The target is a plasmid stabilization system protein from Cyanobacteriota, or possibly one domain of it: MTYRVDLSSVAKAEADAAFLSFSQYTTPEQAQRWYQGLIKAISTLGKMPRRCPIARENAFFSQEIRQLLYGKGQHTYRILFTVLDEQHIPTVRILHIRNAAQQTLGESEDKPQP

The starting binder is an antibody Fv, made of heavy-chain and light-chain variable domains: VH: QVQLQESGPGLVKPSETLSLTCTVSGFSVKMYSQHWVRQAPGKGLEWLGVIDYDGKTTYNTPFTSRLTISVDTSKNQFSLKLSSVTAADTAVYYCARDTLLDALHWGQGTLVTVSS VL: EIVLTQSPDFQSVTPKEKVTITCRASQSVRLLLHWYQQKPDQSPKLLIKHAFMPESGIPSRFSGSGSGTDFTLTINSLEAEDAATYYCQQSQSYPYTFGQGTKLEIK

The two are predicted to dock like this:
């Protein structure tokens, strides 16, 4: 069964931000290849998306949230998505793309902040 | 191999309705957003509108009263109708689909001339 | 609506020269800026998506850069077949808009 894959506007902005952040630590060519790999990884969710485990954020949502890891070491990102079978077209919606490493500079970025 | 192909009359009389069909192969029209763009002879590109996978349409402001975009999923086609045409609507009309990052993949285009 | 302004409108170029075409957006489009090549009597062809990602099959002499409001398409070592009109396009918001085009001719 093939799913349509889409990115929320938030996820698109987070992917762009991740690219720009990674670009500060590597060459432009390496950052571009990394980004192309991210998009390819997201595209794989069109098939068997439930192979990916439940994300810890699931406790905070009424819908099932799964994650796909992309990258290595300090540049590993969590691709957070939901599977929508009740739409007239089966859909995987990418909700967030967040760095797997937790960074706290005053306040946590793992949760919404007032 | 062509994945999007426009078809329809090449000549339309003023005040009538321009009607075009885009036939899609290699993918389902349900899987992507479907766009129409036109180019007047010797001029630039003008985005007309889109129908998304949920059937929601968005039209460029000058065309909101005259433009209809629709989908026929049983034929894997989508269509453009532009009413009350004038000579200013003479253009090459392109159908297109989006990609994951919103860039467009284009059909071959079809010239429509509005003339008496 | 987001206005895209290209520069130059027209350029006559000698083969093997480096060509730079710029696109400036009236407001930020982040990285959602794409480049198309249109040869005479042909449909537009996607060259560069998302500011910097070449489409499959595009020669390595084509590259894109920029973010926000200022973007550049570069052709290193121009070939005769590159004579065409080049358009930038933003997908940050509807309506999608195009730059006015840059026509390149070969001397």
């Amino acid at each position: 069964m093939t799913y349509r894959v889409d990115l929320s506007s938030v996820a698109k902005a987070e992917a762009d931000a991740a690219f720009l952040s990674f670009s500060q630590y590597t060459t432009p060519e390496q950052a571009q290849r990394w980004y192309q790999g991210l998009i390819k990884a997201i595209s794989t969710l069109g098939k068997m998306p439930r192979r990916c485990p439940i994300a810890r954020e699931n406790a905070f949502f009424s819908q099932e949230i799964r994650q796909l890891l992309y990258g290595k070491g300090q540049h590993t990102y969590r691709i957070l998505f939901t599977v929508l079978d009740e739409q007239h077209i089966p859909t995987v919606r990418i909700l967030h793309i967040r760095n797997a490493a937790q960074q706290t500079l005053g306040e946590s970025e793992d949760k919404p902040q007032p | 191999q062509v994945q999007l192909q426009e078809s329809g009359p090449g000549l339309v009389k003023p005040s009538e309705t321009l009607s075009l069909t885009c036939t899609v192969s290699g993918f389902s029209v349900k899987m992507y957003s479907q766009h129409w763009v036109r180019q007047a002879p010797g001029k630039g590109l003008e985005w007309l509108g889109v129908i998304d996978y949920d059937g929601k349409t968005t039209y460029n402001t000058p065309f909101t009263s005259r433009l209809t975009i629709s989908v026929d999923t049983s034929k894997n086609q989508f269509s453009l109708k532009l009413s009350s045409v004038t000579a200013a609507d003479t253009a090459v009309y392109y159908c297109a689909r989006d990609t994951l990052l919103d860039a467009l993949h284009w059909g071959q285009g079809t010239l429509v001339t509005v003339s008496s | 609506e987001i206005v895209l302004t290209q520069s130059p409108d027209f350029q006559s170029v000698t083969p093997k020269e480096k060509v730079t075409i710029t696109c400036r957006a009236s407001q930020s489009v982040r990285l959602l800026l794409h480049w198309y090549q249109q040869k005479p009597d042909q449909s537009p062809k996607l060259l560069i998506k998302h500011a910097f990602m070449p489409e499959s099959g595009i020669p390595s002499r084509f590259s894109g850069s920029g973010s926000g409001t200022d973007f550049t398409l570069t052709i290193n070592s121009l070939e005769a077949e590159d004579a065409a009109t080049y358009y930038c396009q933003q997908s940050q918001s509807y309506p999608y808009t195009f730059g006015q085009g840059t026509k390149l001719e070969i001397k």

The site spans helices and strands of the target. The helices present the charged residues K12 and D16 alongside a largely nonpolar surface around F19, Y35 and I39. The strands present nonpolar V5 and L7 among charged R4, D6 and R93, and a loop adds I89. The light chain rests on the helices, while the heavy chain reaches across to the strands and loop.

Numbering is sequential along each chain and follows no antibody scheme. All structures and effects on binding are a prediction model's estimates, presumably reasonable but not measured.

## Mutant 1: light-chain 31

The swap is L to D at light-chain position 31, in CDR-L1, where leucine lies against target D16 and F19. Provided this swap is present, the binder's hold is predicted to loosen relative to the start. No reliable binding arrangement emerges. Aspartate probably puts a negative charge beside D16 while depriving F19 of a nonpolar neighbor.

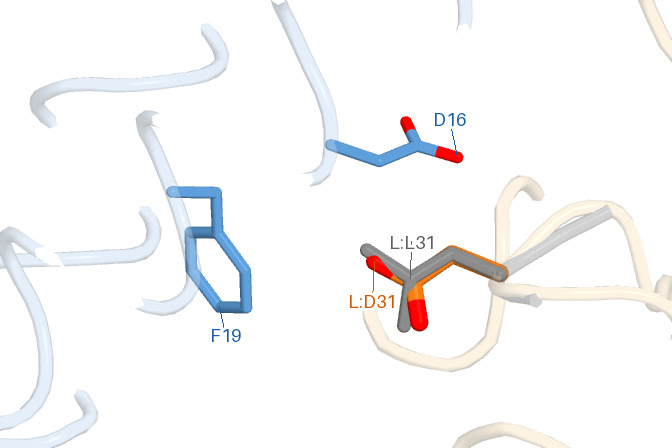
L to D at light-chain position 31, overlaid on the earlier pose near target D16 and F19, with the old side chain gray, the new one orange and target residues blue. Throughout, dashed lines are the polar contacts of just the one model drawn; the description keeps to bonds found in a majority of the models.

## Mutant 2: light-chain 53

In CDR-L2, light-chain M53 rests against target Y35 and Q36. Swapping M to R at position 53 is computed to be unfavorable for binding. The mutant's placement is uncertain, but a charged tip may suit this uncharged helical surface less well than methionine does.

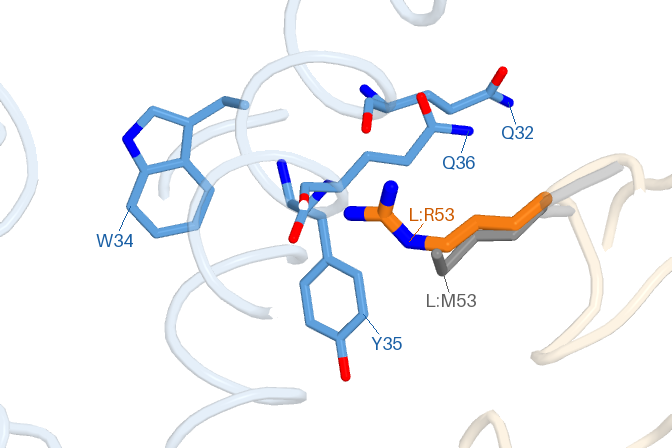
M to R at light-chain position 53, overlaid on the earlier pose near target Q32, W34, Y35 and Q36.

## Mutant 3: heavy-chain 101

Heavy-chain L101, in CDR-H3, touches target I39. Following a swap of L to Y at position 101, predicted binding is reduced. The new contacts cannot be assigned with confidence; tyrosine may be too bulky for a space that accommodates leucine.

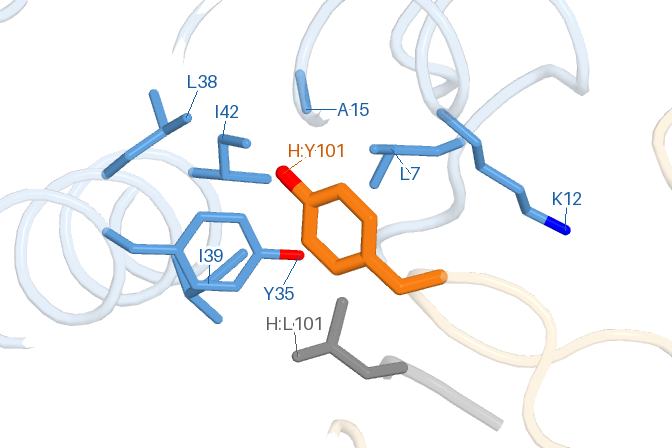
L to Y at heavy-chain position 101, among target residues including L7, Y35, I39 and I42.

## Mutant 4: heavy-chain 102, light-chain 50

This mutant combines D to T at heavy-chain position 102 with H to W at light-chain position 50. The aspartate forms a salt bridge with target K12, while the histidine hydrogen-bonds to target D16 and Y35 and leans on Y35. With both swaps, the binder is expected to bind less tightly. No dependable complex results. Lost charge pairing and disrupted hydrogen bonds are both plausible causes.

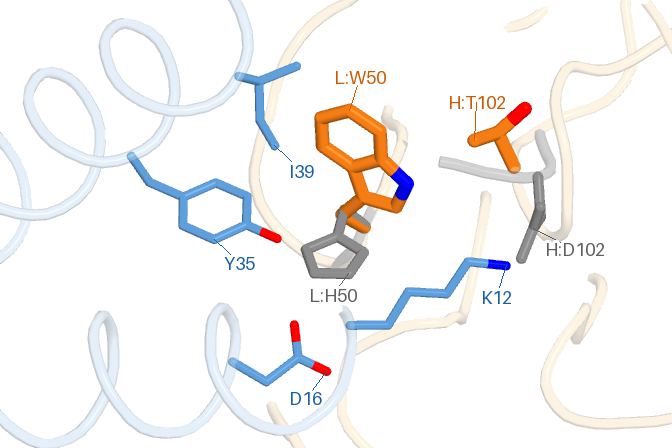
H to W at light-chain position 50 and D to T at heavy-chain position 102, overlaid on the earlier pose near target K12, D16, Y35 and I39.

## Mutant 5: heavy-chain 53, light-chain 52

The swaps are Y to G at heavy-chain position 53 and F to M at light-chain position 52. The tyrosine, in CDR-H2, lies against target R4 and hydrogen-bonds to D6 and R93. The phenylalanine, in CDR-L2, meets target F19, Q32 and Y35. This mutant's modelled grip loosens, and its orientation is unclear. Losing either aromatic ring could cost packing, so the starting binder's advantage cannot be traced to one of them.

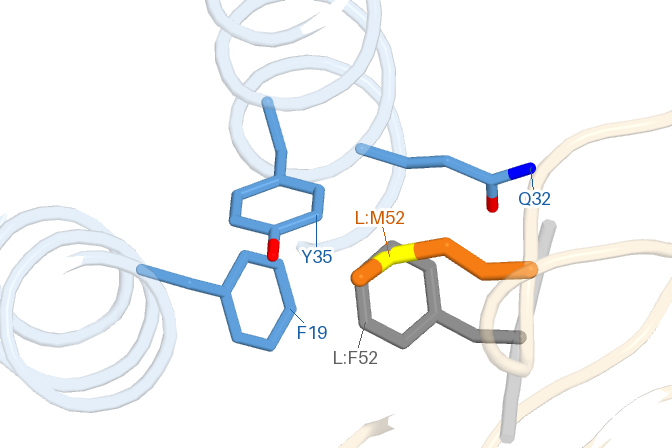
F to M at light-chain position 52, with target F19, Q32 and Y35.

## Mutant 6: heavy-chain 33

The swap is S to R at heavy-chain position 33, in CDR-H1, where serine has no lasting contact with the target. Provided arginine is present, the binder's hold is predicted to tighten. The longer side chain forms a salt bridge with target D6, which apparently outweighs its closeness to the positive target K12. This mutant replaces the start as the best design so far.

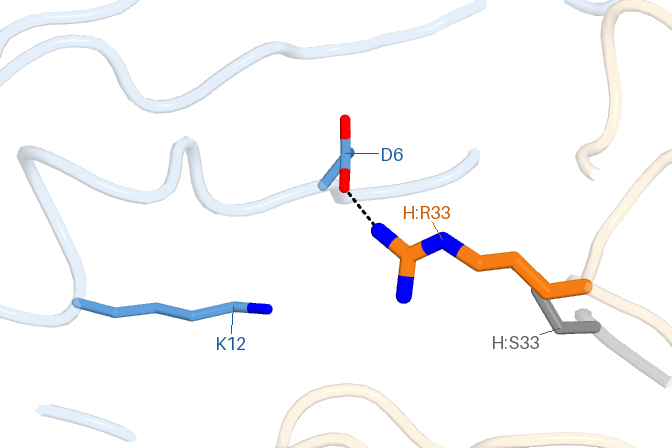
S to R at heavy-chain position 33, with target D6 and K12.

## Mutant 7: heavy-chain 100

Heavy-chain L100, in CDR-H3, sits against the target strand residues V5 and L7. Swapping L to V at position 100 is predicted to be unfavorable for binding. Valine only grazes those residues, suggesting that it is too short. Heavy-chain R33 is no longer close to target K12, but any relief of repulsion seems insufficient to compensate.

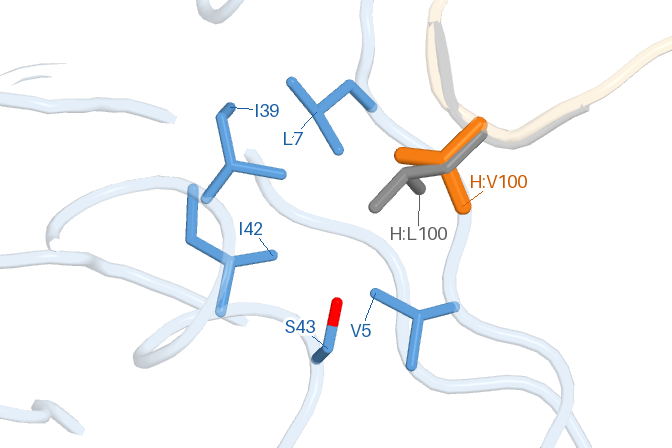
L to V at heavy-chain position 100, with target V5, L7, I39, I42 and S43.

## Mutant 8: heavy-chain 30

Heavy-chain K30, in CDR-H1, touches I89 in the target loop. Following a swap of K to A at position 30, computed binding is essentially unaltered. Alanine still meets I89, so lysine's charge and length appear dispensable. The swap is not carried forward.

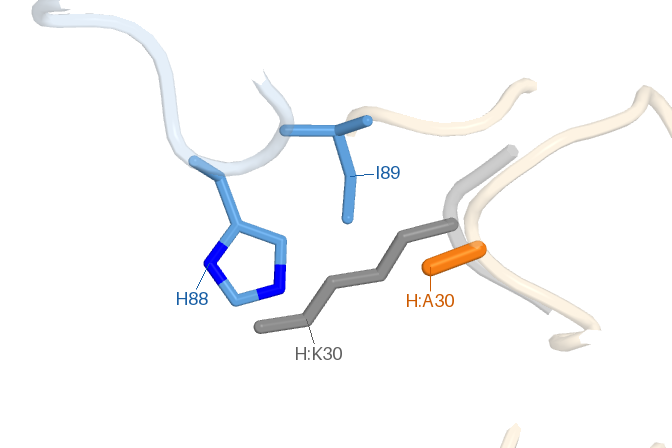
K to A at heavy-chain position 30, with target H88 and I89.

## Mutant 9: light-chain 52 and 54

The light-chain swaps are F to M at position 52 and P to S at position 54. The phenylalanine nestles against target F19, Q32 and Y35, whereas the proline only brushes target Q36. With this pair, the binder is expected to bind far less tightly than the best design so far. Its contacts are unresolved. Methionine may replace the ring poorly, and removing proline may make the loop more flexible.

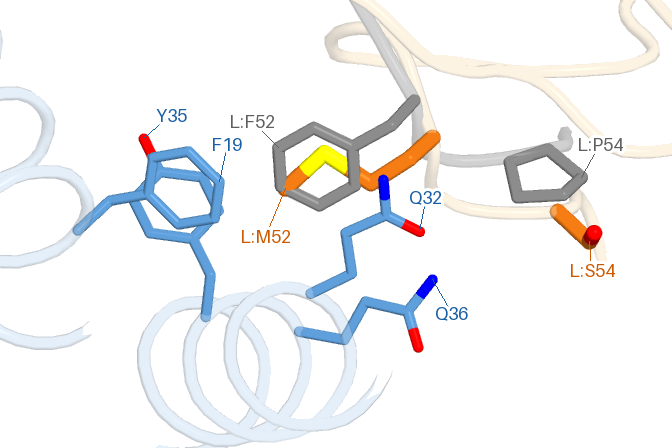
F to M at light-chain position 52 and P to S at position 54, with target F19, Q32, Y35 and Q36.

## Mutant 10: light-chain 52

Here F to T at light-chain position 52 is the only swap, replacing the ring that meets target F19, Q32 and Y35. The mutant's predicted grip loosens greatly. Although no trustworthy pose is available, small, polar threonine probably cannot cover the surface that phenylalanine does.

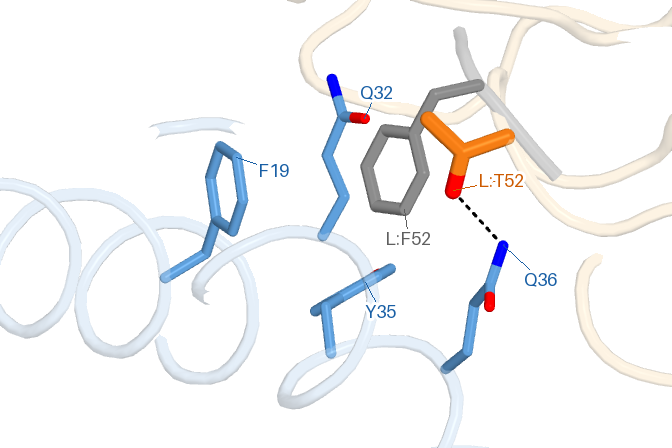
F to T at light-chain position 52, with target F19, Q32, Y35 and Q36.

## Mutant 11: heavy-chain 33, light-chain 31

The swaps are R to E at heavy-chain position 33 and L to I at light-chain position 31. The arginine pairs with target D6 and lies near K12. The leucine contacts target D16 and F19, with a backbone hydrogen bond to D16. Provided both swaps are present, the binder's hold is expected to loosen sharply. The complex has no settled arrangement. Glutamate may repel D6, although isoleucine's different branching could also disturb packing.

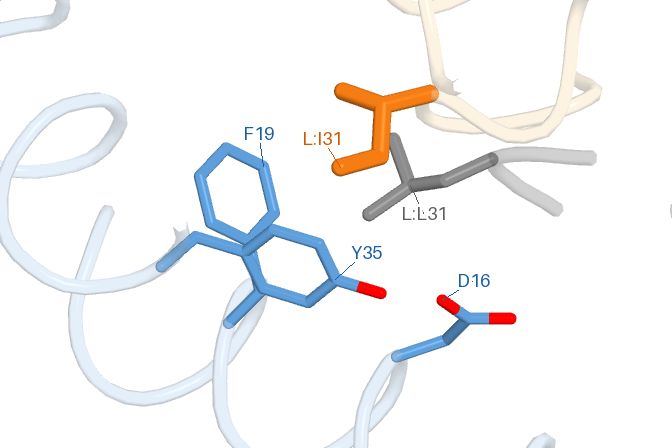
L to I at light-chain position 31, with target D16, F19 and Y35.

## Mutant 12: light-chain 31

Light-chain L31 lies against target D16 and F19 and has a backbone hydrogen bond to D16. Swapping L to H at position 31 is computed to be unfavorable for binding. Histidine cannot be placed reliably, but like aspartate it may be too polar, or poorly shaped, for the spot beside F19.

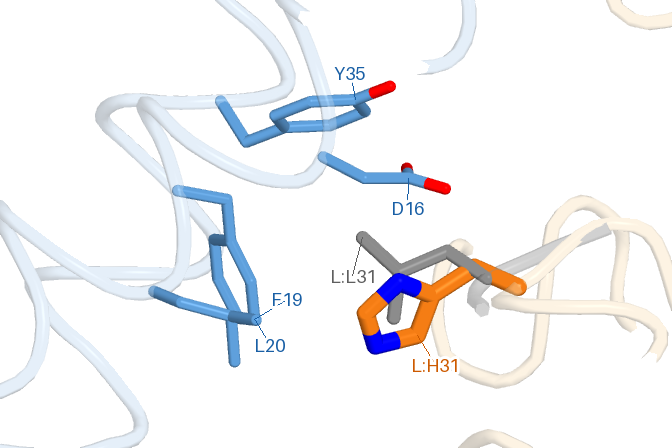
L to H at light-chain position 31, with target D16, F19, L20 and Y35.

## Mutant 13: position 30 in both chains

This mutant pairs K to L at heavy-chain position 30 with R to S at light-chain position 30. The lysine touches target I89; the arginine lies along target A13 and D16 and forms a salt bridge with D16. Following these swaps, predicted binding is enhanced.

Leucine meets target H88 as well as I89, and serine hydrogen-bonds to D16, while heavy-chain Y53 loses its hydrogen bond to target D6. Broader packing on the loop may help, as may a compact polar partner for D16, but neither swap is isolated. Both enter the best design so far.

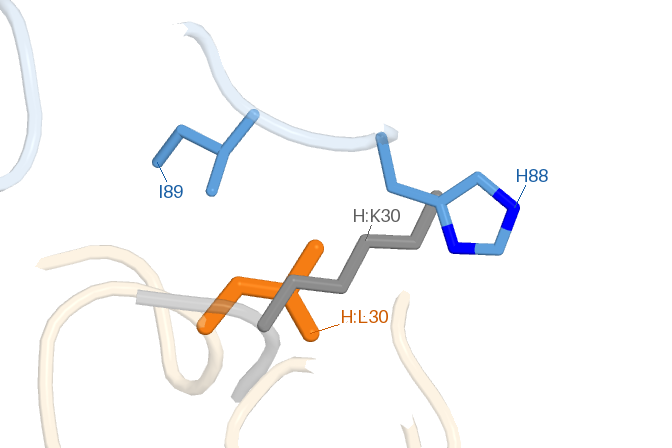
K to L at heavy-chain position 30, with target H88 and I89.

## Mutant 14: position 53 in both chains

The swaps are Y to D at heavy-chain position 53 and M to L at light-chain position 53. The tyrosine now hydrogen-bonds to target R4 and R93 and rests on R4; the methionine touches target Y35 and Q36. With these swaps, the binder is expected to bind less tightly. Aspartate contacts R4 and forms a salt bridge with it, and leucine keeps methionine's partners. These contacts do not readily explain the decline.

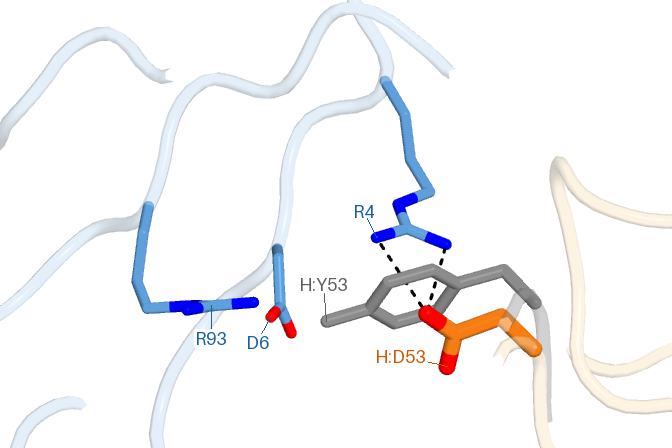
Y to D at heavy-chain position 53, with target R4, D6 and R93.

## Mutant 15: heavy-chain 102, light-chain 50

Here D to W at heavy-chain position 102 accompanies H to I at light-chain position 50. The aspartate pairs with target K12, and the histidine hydrogen-bonds to target D16 and Y35. This mutant's modelled grip loosens.

Tryptophan lies against target L7 and K12, isoleucine retains packing with Y35, and light-chain L32 now touches K12. Heavy-chain R33 is no longer near K12, and heavy-chain Y53 loses its hydrogen bond to target R4. The added packing seems unable to repay the lost salt bridge and hydrogen bonds.

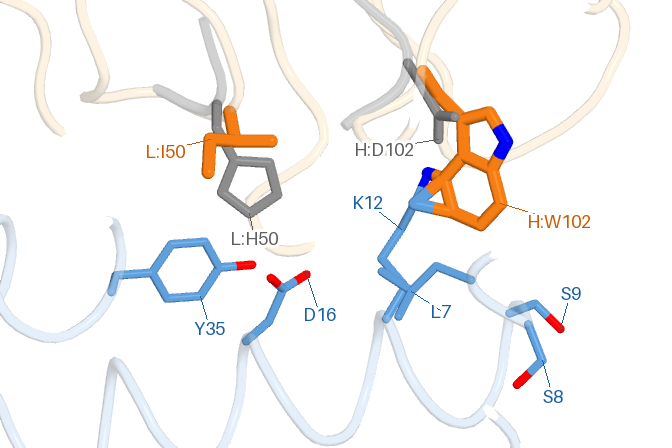
D to W at heavy-chain position 102 and H to I at light-chain position 50, with target residues including L7, K12, D16 and Y35.

## Mutant 16: heavy-chain 53

Swapping Y to F at heavy-chain position 53 removes the hydroxyl from a residue that rests on target R4 and hydrogen-bonds to R4 and R93. Provided phenylalanine is present, the binder's hold is predicted to stay about the same. The ring still meets R4, the hydrogen bonds disappear, and heavy-chain R33 comes near the like-charged R4. Those bonds therefore seem to contribute little. The best design so far keeps tyrosine.

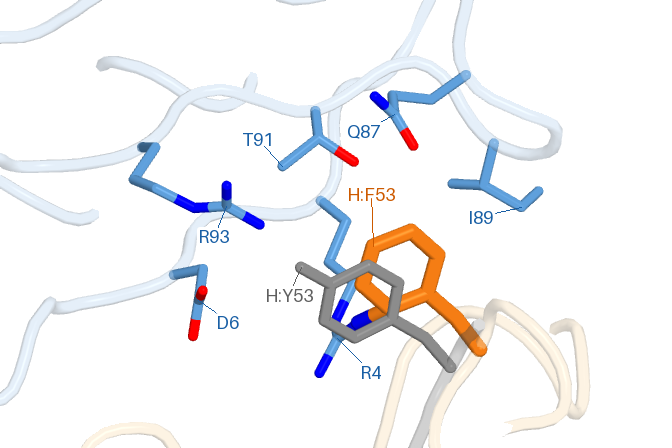
Y to F at heavy-chain position 53, with target residues including R4, D6, I89 and R93.

## Mutant 17: light-chain 52

Light-chain F52 sits against target F19, Q32 and Y35. Swapping F to E at position 52 is predicted to be strongly unfavorable for binding. The bound geometry is uncertain. As with threonine, the missing ring is a likely cause, and burying a charge beside aromatic residues could add to the cost.

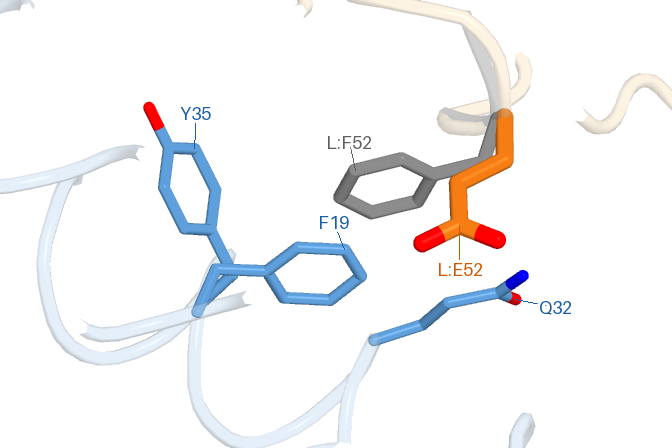
F to E at light-chain position 52, overlaid on the earlier pose near target F19, Q32 and Y35.

## Mutant 18: light-chain 32

Light-chain L32, in CDR-L1, makes no consistent contact with the target. Following a swap of L to S at position 32, predicted binding is greatly enhanced, and the swap is kept.

Serine hydrogen-bonds to target K12, and heavy-chain D52 gains a salt bridge with target R4. Heavy-chain R33 is no longer close to K12. Hydrogen bonds are lost between heavy-chain Y53 and R4, and between light-chain S30 and target D16. A small hydroxyl-bearing residue probably suits the charged end of K12 better than leucine does, and may let the wider interface resettle.

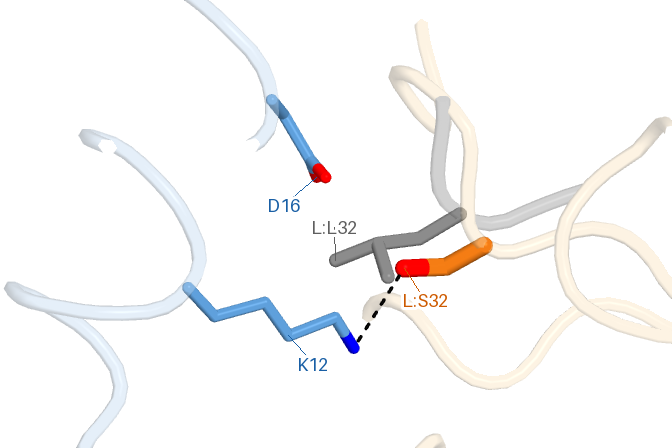
L to S at light-chain position 32, with target K12 and D16.

## What the target wants from a binder

Mutant 18 is the best design overall: VH: QVQLQESGPGLVKPSETLSLTCTVSGFSVLMYRQHWVRQAPGKGLEWLGVIDYDGKTTYNTPFTSRLTISVDTSKNQFSLKLSSVTAADTAVYYCARDTLLDALHWGQGTLVTVSS VL: EIVLTQSPDFQSVTPKEKVTITCRASQSVSLSLHWYQQKPDQSPKLLIKHAFMPESGIPSRFSGSGSGTDFTLTINSLEAEDAATYYCQQSQSYPYTFGQGTKLEIK

It carries heavy-chain L30 and R33 and light-chain S30 and S32. Its interface is modelled with confidence, and it is predicted to bind far better than the start.

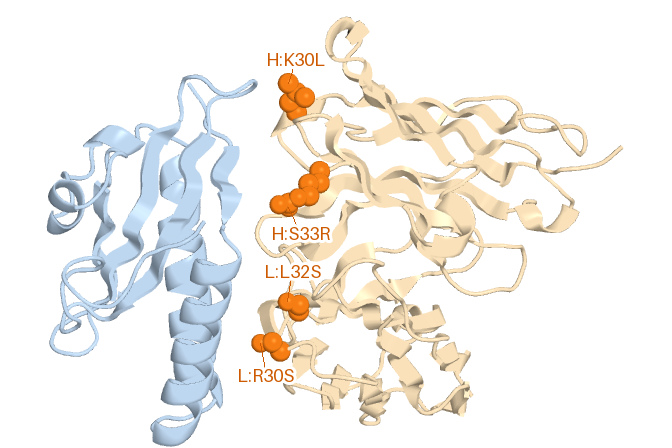
The whole final complex, with the target pale blue, the binder pale orange and side chains that differ from the start as orange spheres.

On the target's helices, the predictions favor nonpolar packing: an aromatic ring at light-chain 52 against F19 and Y35, supported by light-chain L31 and M53. They also favor leucine at heavy-chain 100 and 101, against target V5 and I39, over the shorter valine at 100 or the bulkier tyrosine at 101.

Around target K12 and D16, they favor compact polar partners: light-chain S32 and heavy-chain D102 for the lysine, and light-chain H50 for the aspartate. The separate value of D102 and H50 is unknown, since they change only together.

Near target R4 and I89, either tyrosine or phenylalanine serves at heavy-chain 53, and in the final design heavy-chain M31 adds packing while D52 pairs with R4. Heavy-chain L30 is favored jointly with light-chain S30. Arginine is favored over serine at heavy-chain 33, although the final model lacks its salt bridge with target D6 and places it near R4, leaving its role there uncertain.

The predictions argue against trading the polar contacts at K12 and D16 for nonpolar bulk, against charged or polar side chains at light-chain 31, against arginine at light-chain 53, and most clearly against giving up the ring at light-chain 52.